Designing a minibinder against a Caudoviricetes endonuclease

The target is an endonuclease from an unclassified member of the Caudoviricetes.

Target sequence: MTELQLQSEIAVKHSQKYPEKWGQLFHISNERANRKQAYLAKSIGIVPGVADFIYLDKKFNAATEIKVDGSSHEIAKLKAQVRWGKVWEKMSKKNNWRMCFTSEQALNCYEGNFEGYTIKQVSRIIKNAKHKSITLRWQENF

Starting binder sequence: SMEEKFKKALEDKVRLVYFLYSIYEQNKAVRENKEVREALEELAQGVLDYAKEQGDEEFAKVIEELMKQ

Predicted starting complex, target first:
């Protein structure tokens, strides 16, 4: 399963489970945004590391970075994602960021039951990395 | 410097709000969804307040214009 396939699964499952929440879950793509938005947002655009999904609600907001369990990632890209997550959480006390490895984890975040790695947990993984790339796994032994 | 870090963080927040509004506007039915509109406006208000605290009138005006639609 690719990250894109997992992201598509998340979007489909959420829309099927919560049709009444249509439009509250934003699927973000840096490449699509950069290509089309460049001329419209010359001084304002999407920064590197932005989460794959943003969920907006009255009581909480969630940003989820989606990873495939056991996939390899460059530490520099993980750092950019954590930096953006810190910016997100500073925007409002309602804002929560998680790195999610399954559609269930992501959907739980959009229900206000935050699962996945926190900023602190991913930051610890980055700090302990011995190479320029790391294999990310949900739950442990990293 | 610390000033550069705060200004970069403000830029990141403004860019996100701008981007969310641009995506939201592409679907008129979603734009008319009260729950989505209120949540987005609340997030934008928080960024506006932060911009004012930092004394950045230019970004404050950008956010204010977005919220008027």
């Amino acid at each position: 399963m690719t990250e894109l396939q997992l992201q598509s699964e998340i979007a489909v499952k959420h829309s099927q489970k919560y049709p009444e929440k249509w439009g509250q879950l934003f699927h973000i793509s840096n490449e699509r945004a950069n290509r089309k938005q460049a001329y419209l947002a010359k001084s304002i655009g999407i920064v590197p590391g932005v989460a794959d999904f943003i969920y907006l609600d009255k009581k909480f907001n969630a940003a989820t970075e989606i990873k495939v369990d056991g996939s390899s990632h460059e530490i520099a890209k993980l750092k950019a994602q954590v930096r953006w997550g810190k910016v997100w959480e500073k925007m409002s006390k309602k804002n929560n960021w998680r790195m999610c490895f399954t559609s269930e984890q992501a959907l739980n975040c959009y229900e206000g039951n935050f699962e996945g790695y926190t900023i602190k947990q991913v930051s610890r993984i980055i700090k302990n990395a011995k190479h320029k790339s790391i294999t990310l796994r949900w739950q442990e032994n990293f | 410097s610390m000033e550069e870090k705060f200004k970069k963080a403000l830029e990141d927040k403004v860019r996100l709000v701008y981007f969310l509004y641009s995506i939201y506007e592409q679907n008129k039915a979603v734009r008319e969804n009260k729950e989505v509109r209120e949540a987005l406006e609340e997030l934008a208000q928080g960024v506006l307040d932060y911009a004012k605290e930092q004394g950045d009138e230019e970004f404050a005006k950008v956010i204010e214009e977005l919220m008027k639609q």

All structures and binding effects described here are computed rather than measured.

Trial 1 changes the binder's Tyr18 to Phe, which is predicted to weaken binding. The tyrosine, on helix 1, rests against the target's Ala41. Phenylalanine lacks only its hydroxyl group, yet the variant cannot be placed reliably on the target. The old contact does not explain why, and the starting design stays.

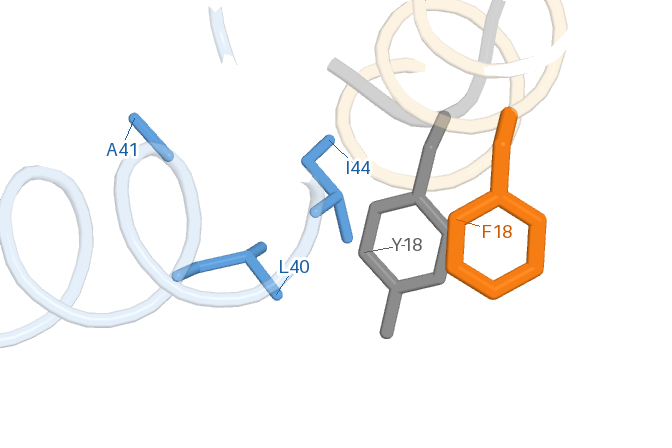
Binder Tyr18 to Phe, with the old side chain in gray, the new one in orange and target residues Leu40, Ala41 and Ile44 in blue. Throughout, dashed lines are the polar contacts of just the one model drawn; some don't hold up in repeat predictions, and the text doesn't count them.

Trial 2 changes Lys13 to Met and Val36 to Thr. The pair is predicted to strengthen binding greatly, and both are kept. On helix 1, Met13 retains lysine's contacts with the target's Val87 and Met91 and adds Lys90, where a neutral side chain may be more welcome than a positive one. On helix 3, Thr36 gives up the target's Gln24 but stays against Gly23 and Phe26, and hydrogen bonds to the Gly23 backbone. Threonine is shaped like valine but offers a hydroxyl. Either mutation, or both, could account for the gain.

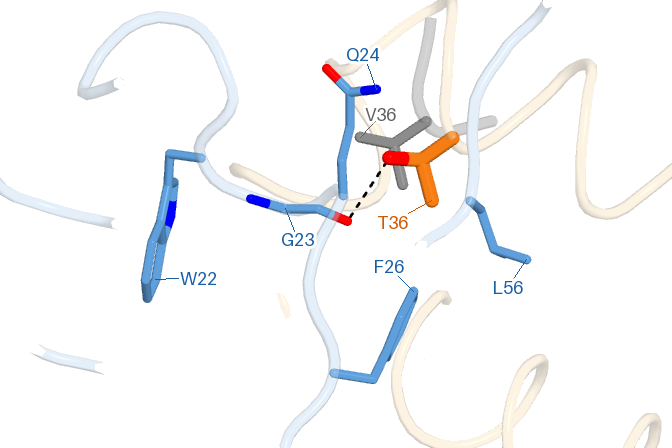
Binder Val36 to Thr, with target residues Gly23, Gln24 and Phe26.

In trial 3, Val30 to Lys is predicted to strengthen binding. Valine, on helix 2, touches the target's Gly23 and Phe26. Lysine keeps both, reaches Trp22 and hydrogen bonds to the Leu25 backbone, and the binder shifts on the target. A long carbon chain with a polar tip plausibly suits this mix of aromatic rings and exposed backbone. Lys30 is carried forward.

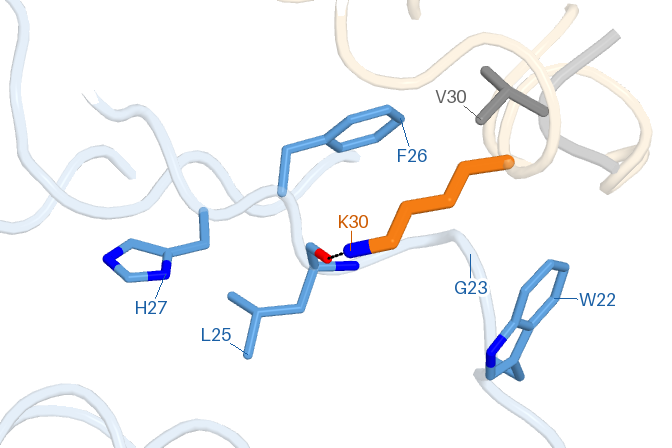
Binder Val30 to Lys, with target residues Trp22, Gly23, Leu25 and Phe26.

Trial 4 combines Leu16 to Glu with Glu35 to Asp, and predicted binding weakens sharply. Leu16, on helix 1, lies against the target's Val87 and Met91, whereas glutamate meets Ile28 in a different binding pose. On helix 3, the shorter Asp35 keeps the target's Lys58 but loses Gln24. Putting a charge on a hydrophobic patch is the likelier problem, though the two effects are not separated. Both mutations are dropped.

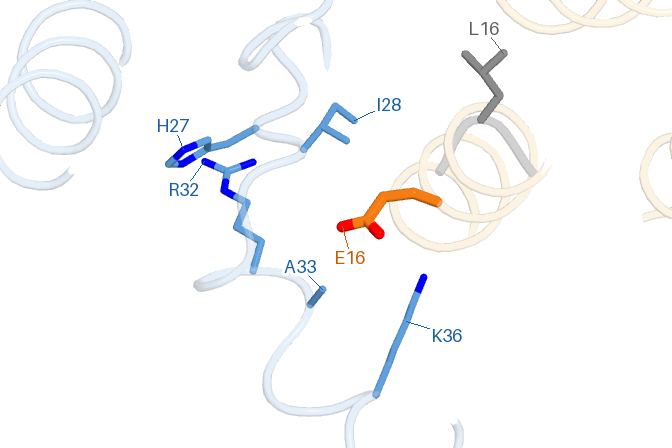
Binder Leu16 to Glu, with the old binder overlaid on the new pose near target residues His27, Ile28 and Arg32.

Trial 5 changes Phe6 to Lys and Leu16 to Ile, which together are predicted to strengthen binding. Position 6, on helix 1, has no lasting target contact in either form. As the binder shifts, Ile16 keeps the target's Met91 and trades Val87 for Trp84 and Trp88. Isoleucine branches closer to the backbone than leucine and may fit those rings better, although Lys6 could contribute indirectly. This becomes the best design so far.

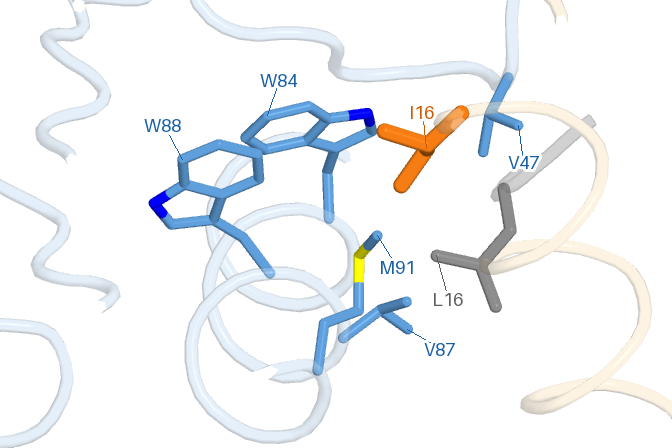
Binder Leu16 to Ile, with target residues Trp84, Val87, Trp88 and Met91.

Trial 6 brings Leu20 to His and Arg31 to Ile, and is predicted to weaken binding greatly. Beforehand, Leu20 on helix 1 sits against the target's Phe26 and Ile54, while Arg31 on helix 2 touches the target's Trp22 and hydrogen bonds to its Pro19 backbone. The variant has no dependable pose and is discarded. A polar ring on a hydrophobic surface could be responsible, as could the loss of arginine's reach.

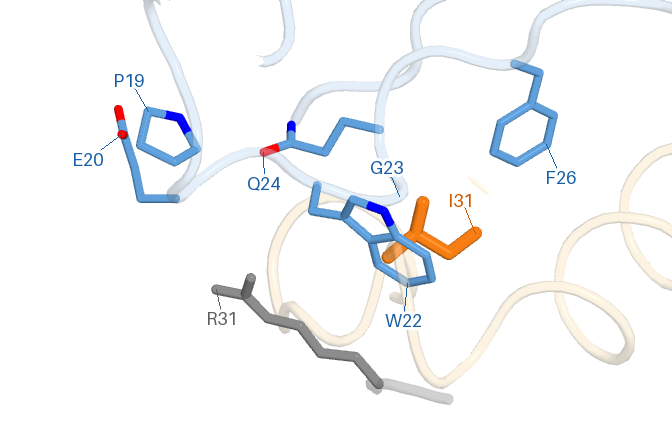
Binder Arg31 to Ile, overlaid on the earlier design's pose near target residues Pro19, Glu20 and Trp22.

In trial 7, Arg15 to Lys and Asn33 to Gln give much weaker predicted binding. Lys15, on helix 1, still touches the target's Val47 but lacks arginine's hydrogen bond to the Gly45 backbone. In the binder's loop, Gln33 keeps the bond to the target's Trp22 backbone and adds contact with Gln24. Binder Glu35 and Leu43 also part from target Gln24 and Met91, respectively. Preserving charge and polarity is apparently not enough here, and neither mutation is kept.

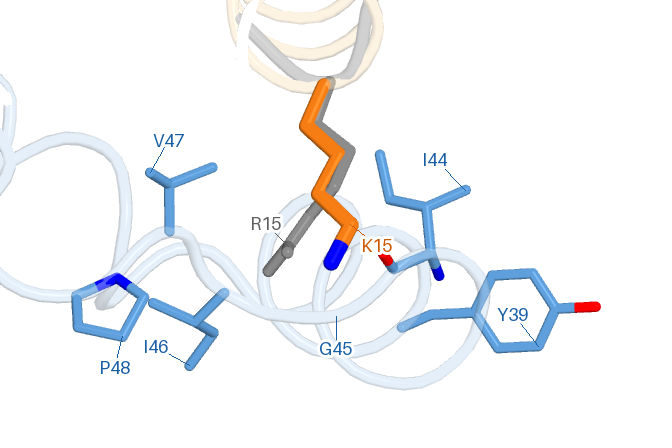
Binder Arg15 to Lys, with target residues Ile44, Gly45 and Val47.

Trial 8 pairs Arg31 to Lys with Ala39 to Ser and is predicted to weaken binding. Lys31 stays on the target's Trp22 without bonding to the Pro19 backbone. On helix 3, Ser39 keeps the target's Leu56 and turns alanine's contact with Asp57 into a backbone hydrogen bond. That bond may not repay the losses, which include the one between binder Arg15 and target Gly45. The best design so far stands.

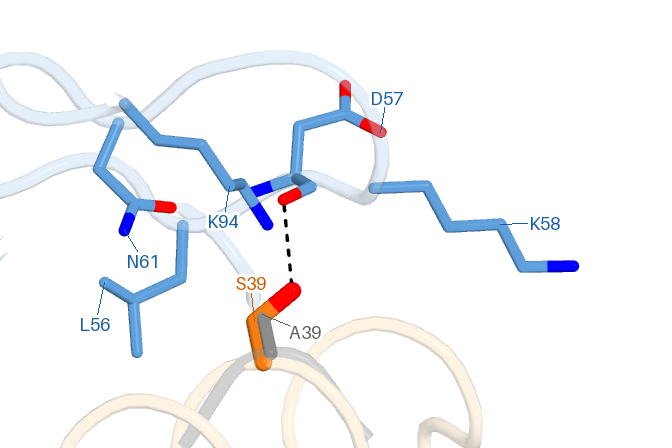
Binder Ala39 to Ser, with target residues Leu56, Asp57 and Lys58.

With Arg15 to Tyr and Arg31 to Phe, trial 9 weakens predicted binding. Tyr15 still meets the target's Val47, and Phe31 only grazes its Trp22. The arginines' hydrogen bonds to the target backbone at Gly45 and Pro19 disappear, and binder Leu20 loses touch with target Phe26. Rigid rings seem to be poor substitutes for a long, flexible donor at one or both sites, and the arginines stay.

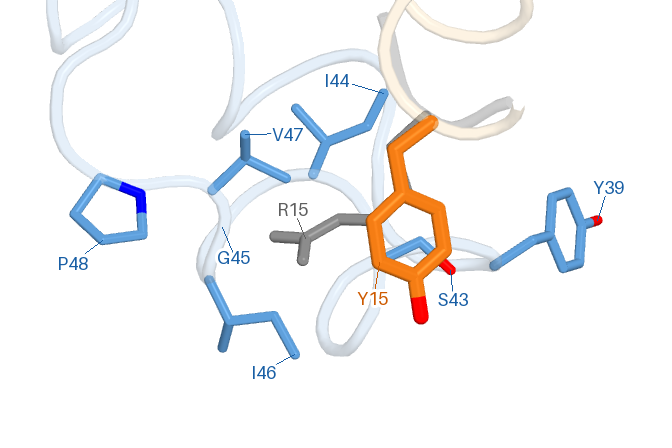
Binder Arg15 to Tyr, with target residues Gly45, Ile46 and Val47.

Trial 10 changes Leu20 to Tyr and Leu43 to Ala. Binding is predicted to weaken greatly. Leu20 had covered the target's Phe26 and Ile54, and Leu43, on helix 3, the target's Trp88 and Met91. No trustworthy pose emerges for the variant. Tyrosine may crowd the first site while alanine leaves a gap at the second. Both leucines are retained.

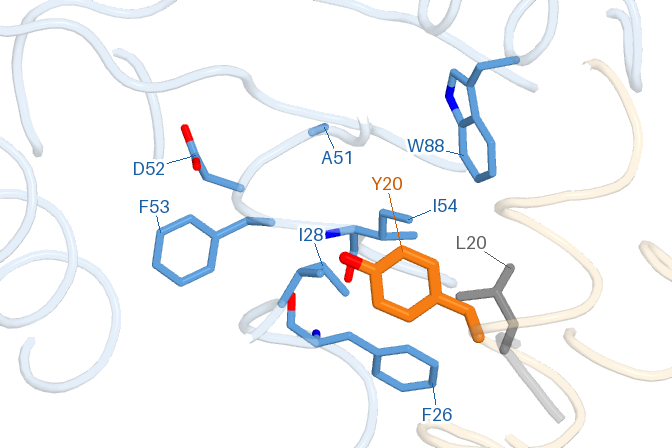
Binder Leu20 to Tyr, overlaid on the earlier design's pose near target residues Phe26, Ile54 and Trp88.

In trial 11, Ile16 to Val and Leu40 to Val are predicted to weaken binding. Val16 touches the same target residues as isoleucine, Trp84, Trp88 and Met91, and position 40 on helix 3 only brushes the target's Leu56 either way. Each side chain loses a carbon, which may loosen the fit without changing its neighbors. Other contacts rearrange, with binder Arg15 losing its bond to target Gly45. The pair is set aside.

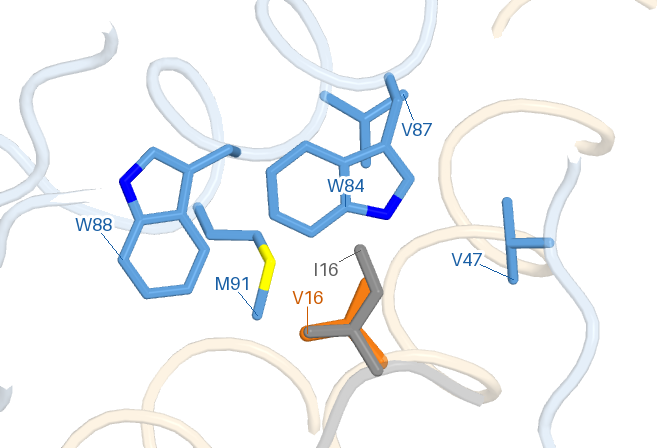
Binder Ile16 to Val, with target residues Trp84, Trp88 and Met91.

Trial 12 combines Leu20 to Trp with Ala39 to Ile, and predicted binding falls steeply. Leu20 had rested on the target's Phe26 and Ile54, and Ala39 on its Leu56 and Asp57. With both enlarged, the binder's placement becomes uncertain, perhaps through crowding, and the variant is dropped. His, Tyr and Trp at position 20 have now all accompanied this result. That suggests rings fit poorly there, although each came with a second mutation.

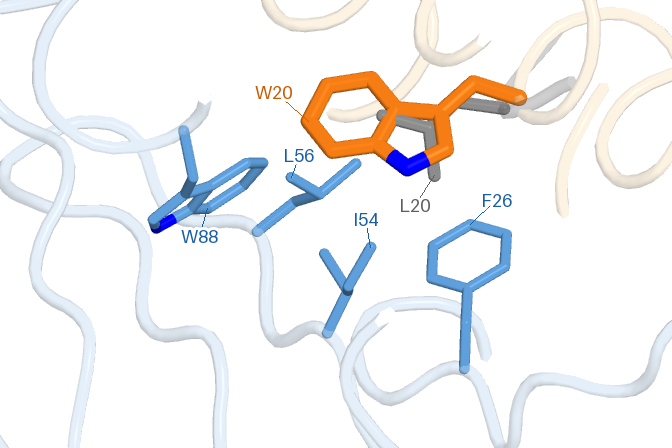
Binder Leu20 to Trp, with target residues Phe26, Ile54, Leu56 and Trp88.

Trial 13 changes Phe19 to Val and Ile23 to Gln, both on helix 1, and is predicted to strengthen binding. Val19 keeps the target's Ile28 but lets go of Ile46, while Gln23 keeps the target's Phe26 and adds Ile28. A smaller residue at 19 may make room for the longer glutamine one turn away. Binder Tyr18 gains contact with target Leu40, but binder Arg15 and Asn33 lose their backbone bonds to target Gly45 and Trp22, so those bonds appear dispensable. Both mutations are carried forward.

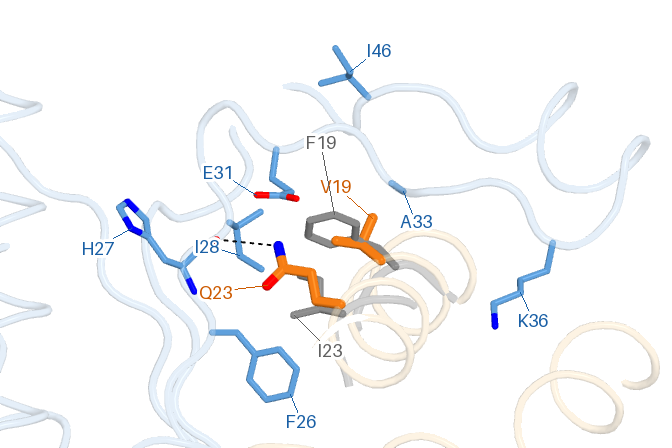
Binder Phe19 to Val and Ile23 to Gln, with target residues Phe26, Ile28 and Ile46.

In trial 14, Leu10 to Met and Ile16 to Leu weaken predicted binding. Position 10, on helix 1, makes no consistent target contact before or after. Leu16 keeps the target's Trp84 and Trp88 but swaps Met91 for Ile54, and binder Leu43 also loses that methionine. Together with trial 5, this points toward isoleucine at 16, though neither trial isolates it. The best design so far is unchanged.

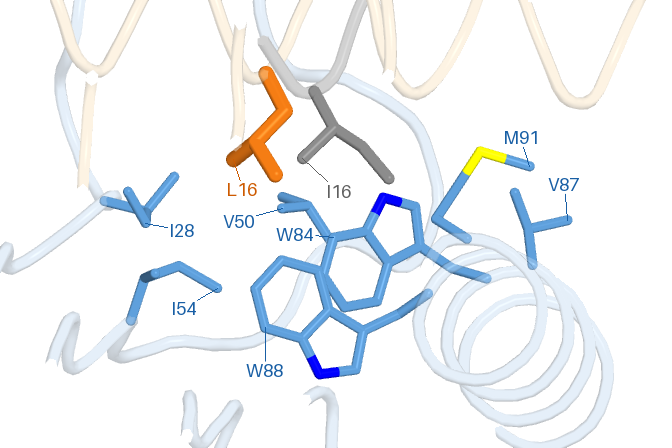
Binder Ile16 to Leu, with target residues Ile54, Trp84, Trp88 and Met91.

Trial 15 brings Met13 to Ala and Lys30 to Val, leaving predicted binding about the same. Ala13 holds the target's Met91 but not Lys90. Val30 touches only the target's Phe26, without lysine's backbone bonds to Gly23 and Leu25. Binder Asn33 regains its bond to target Trp22, which may compensate in part. The benefit of Lys30 seems to depend on its surroundings. Neither mutation is adopted.

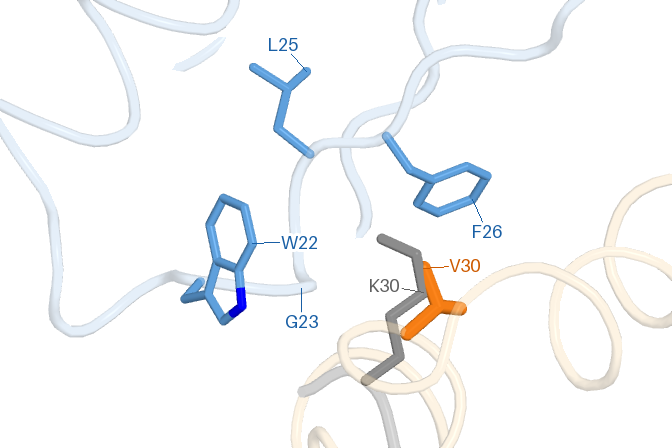
Binder Lys30 to Val, with target residues Gly23, Leu25 and Phe26.

Trial 16 changes Tyr18 to Glu and Glu42 to Ile, with little predicted effect on binding. Tyr18 lies against the target's Leu40 and Ile44, whereas glutamate only skims Gln37 and Ala38. On helix 3, Ile42 gives up the salt bridge to the target's Lys94 and hardly touches the surface. A salt bridge between binder Asp12 and target Arg83 appears and may offset these losses. The pair is not kept.

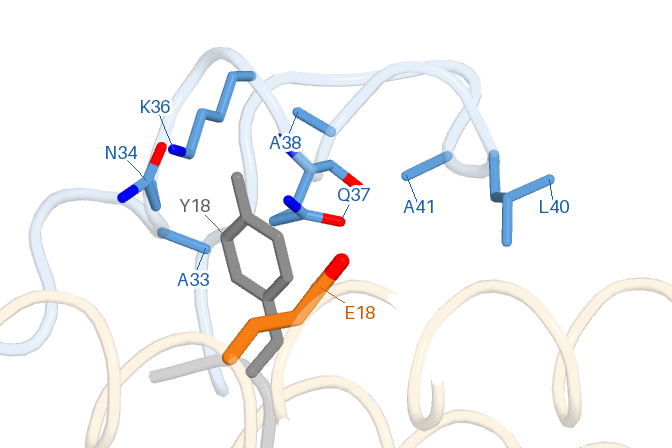
Binder Tyr18 to Glu, with target residues Gln37, Ala38 and Leu40.

The best design overall comes from trial 13 and is predicted to bind far more strongly than the start, with a confidently modelled interface. It carries Phe6 to Lys, Lys13 to Met, Leu16 to Ile, Phe19 to Val, Ile23 to Gln, Val30 to Lys and Val36 to Thr.

Final binder sequence: SMEEKKKKALEDMVRIVYVLYSQYEQNKAKRENKETREALEELAQGVLDYAKEQGDEEFAKVIEELMKQ

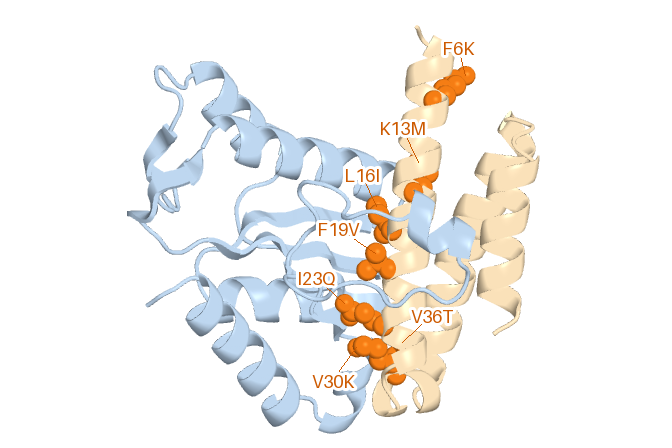
The final complex, with the target in pale blue, the binder in pale orange and side chains that differ from the start as orange spheres.

Against this target, the predictions favor a center of medium-sized aliphatic side chains. Binder Ile16 and Leu43 cover the target's patch around Trp88 and Met91, and binder Leu20 covers its Phe26 and Ile54. Beside them, the favored binder has an uncharged residue at 13, a small alanine at 39, and valine at 19 paired with glutamine at 23.

Along the target's stretch from Gly23 to Phe26, the predictions favor side chains that both pack and hydrogen bond to backbone, as binder Thr36 and Lys30 do, though the lysine is not essential. Arginine is the safer choice at binder positions 15 and 31, while the salt bridge from Glu42 appears replaceable.

The predictions argue against a charge or a smaller side chain at binder position 16, rings at 20, phenylalanine at 18, added bulk at 39 and trimming Leu43. Most of these preferences come from paired mutations, so the share belonging to any one position remains an inference.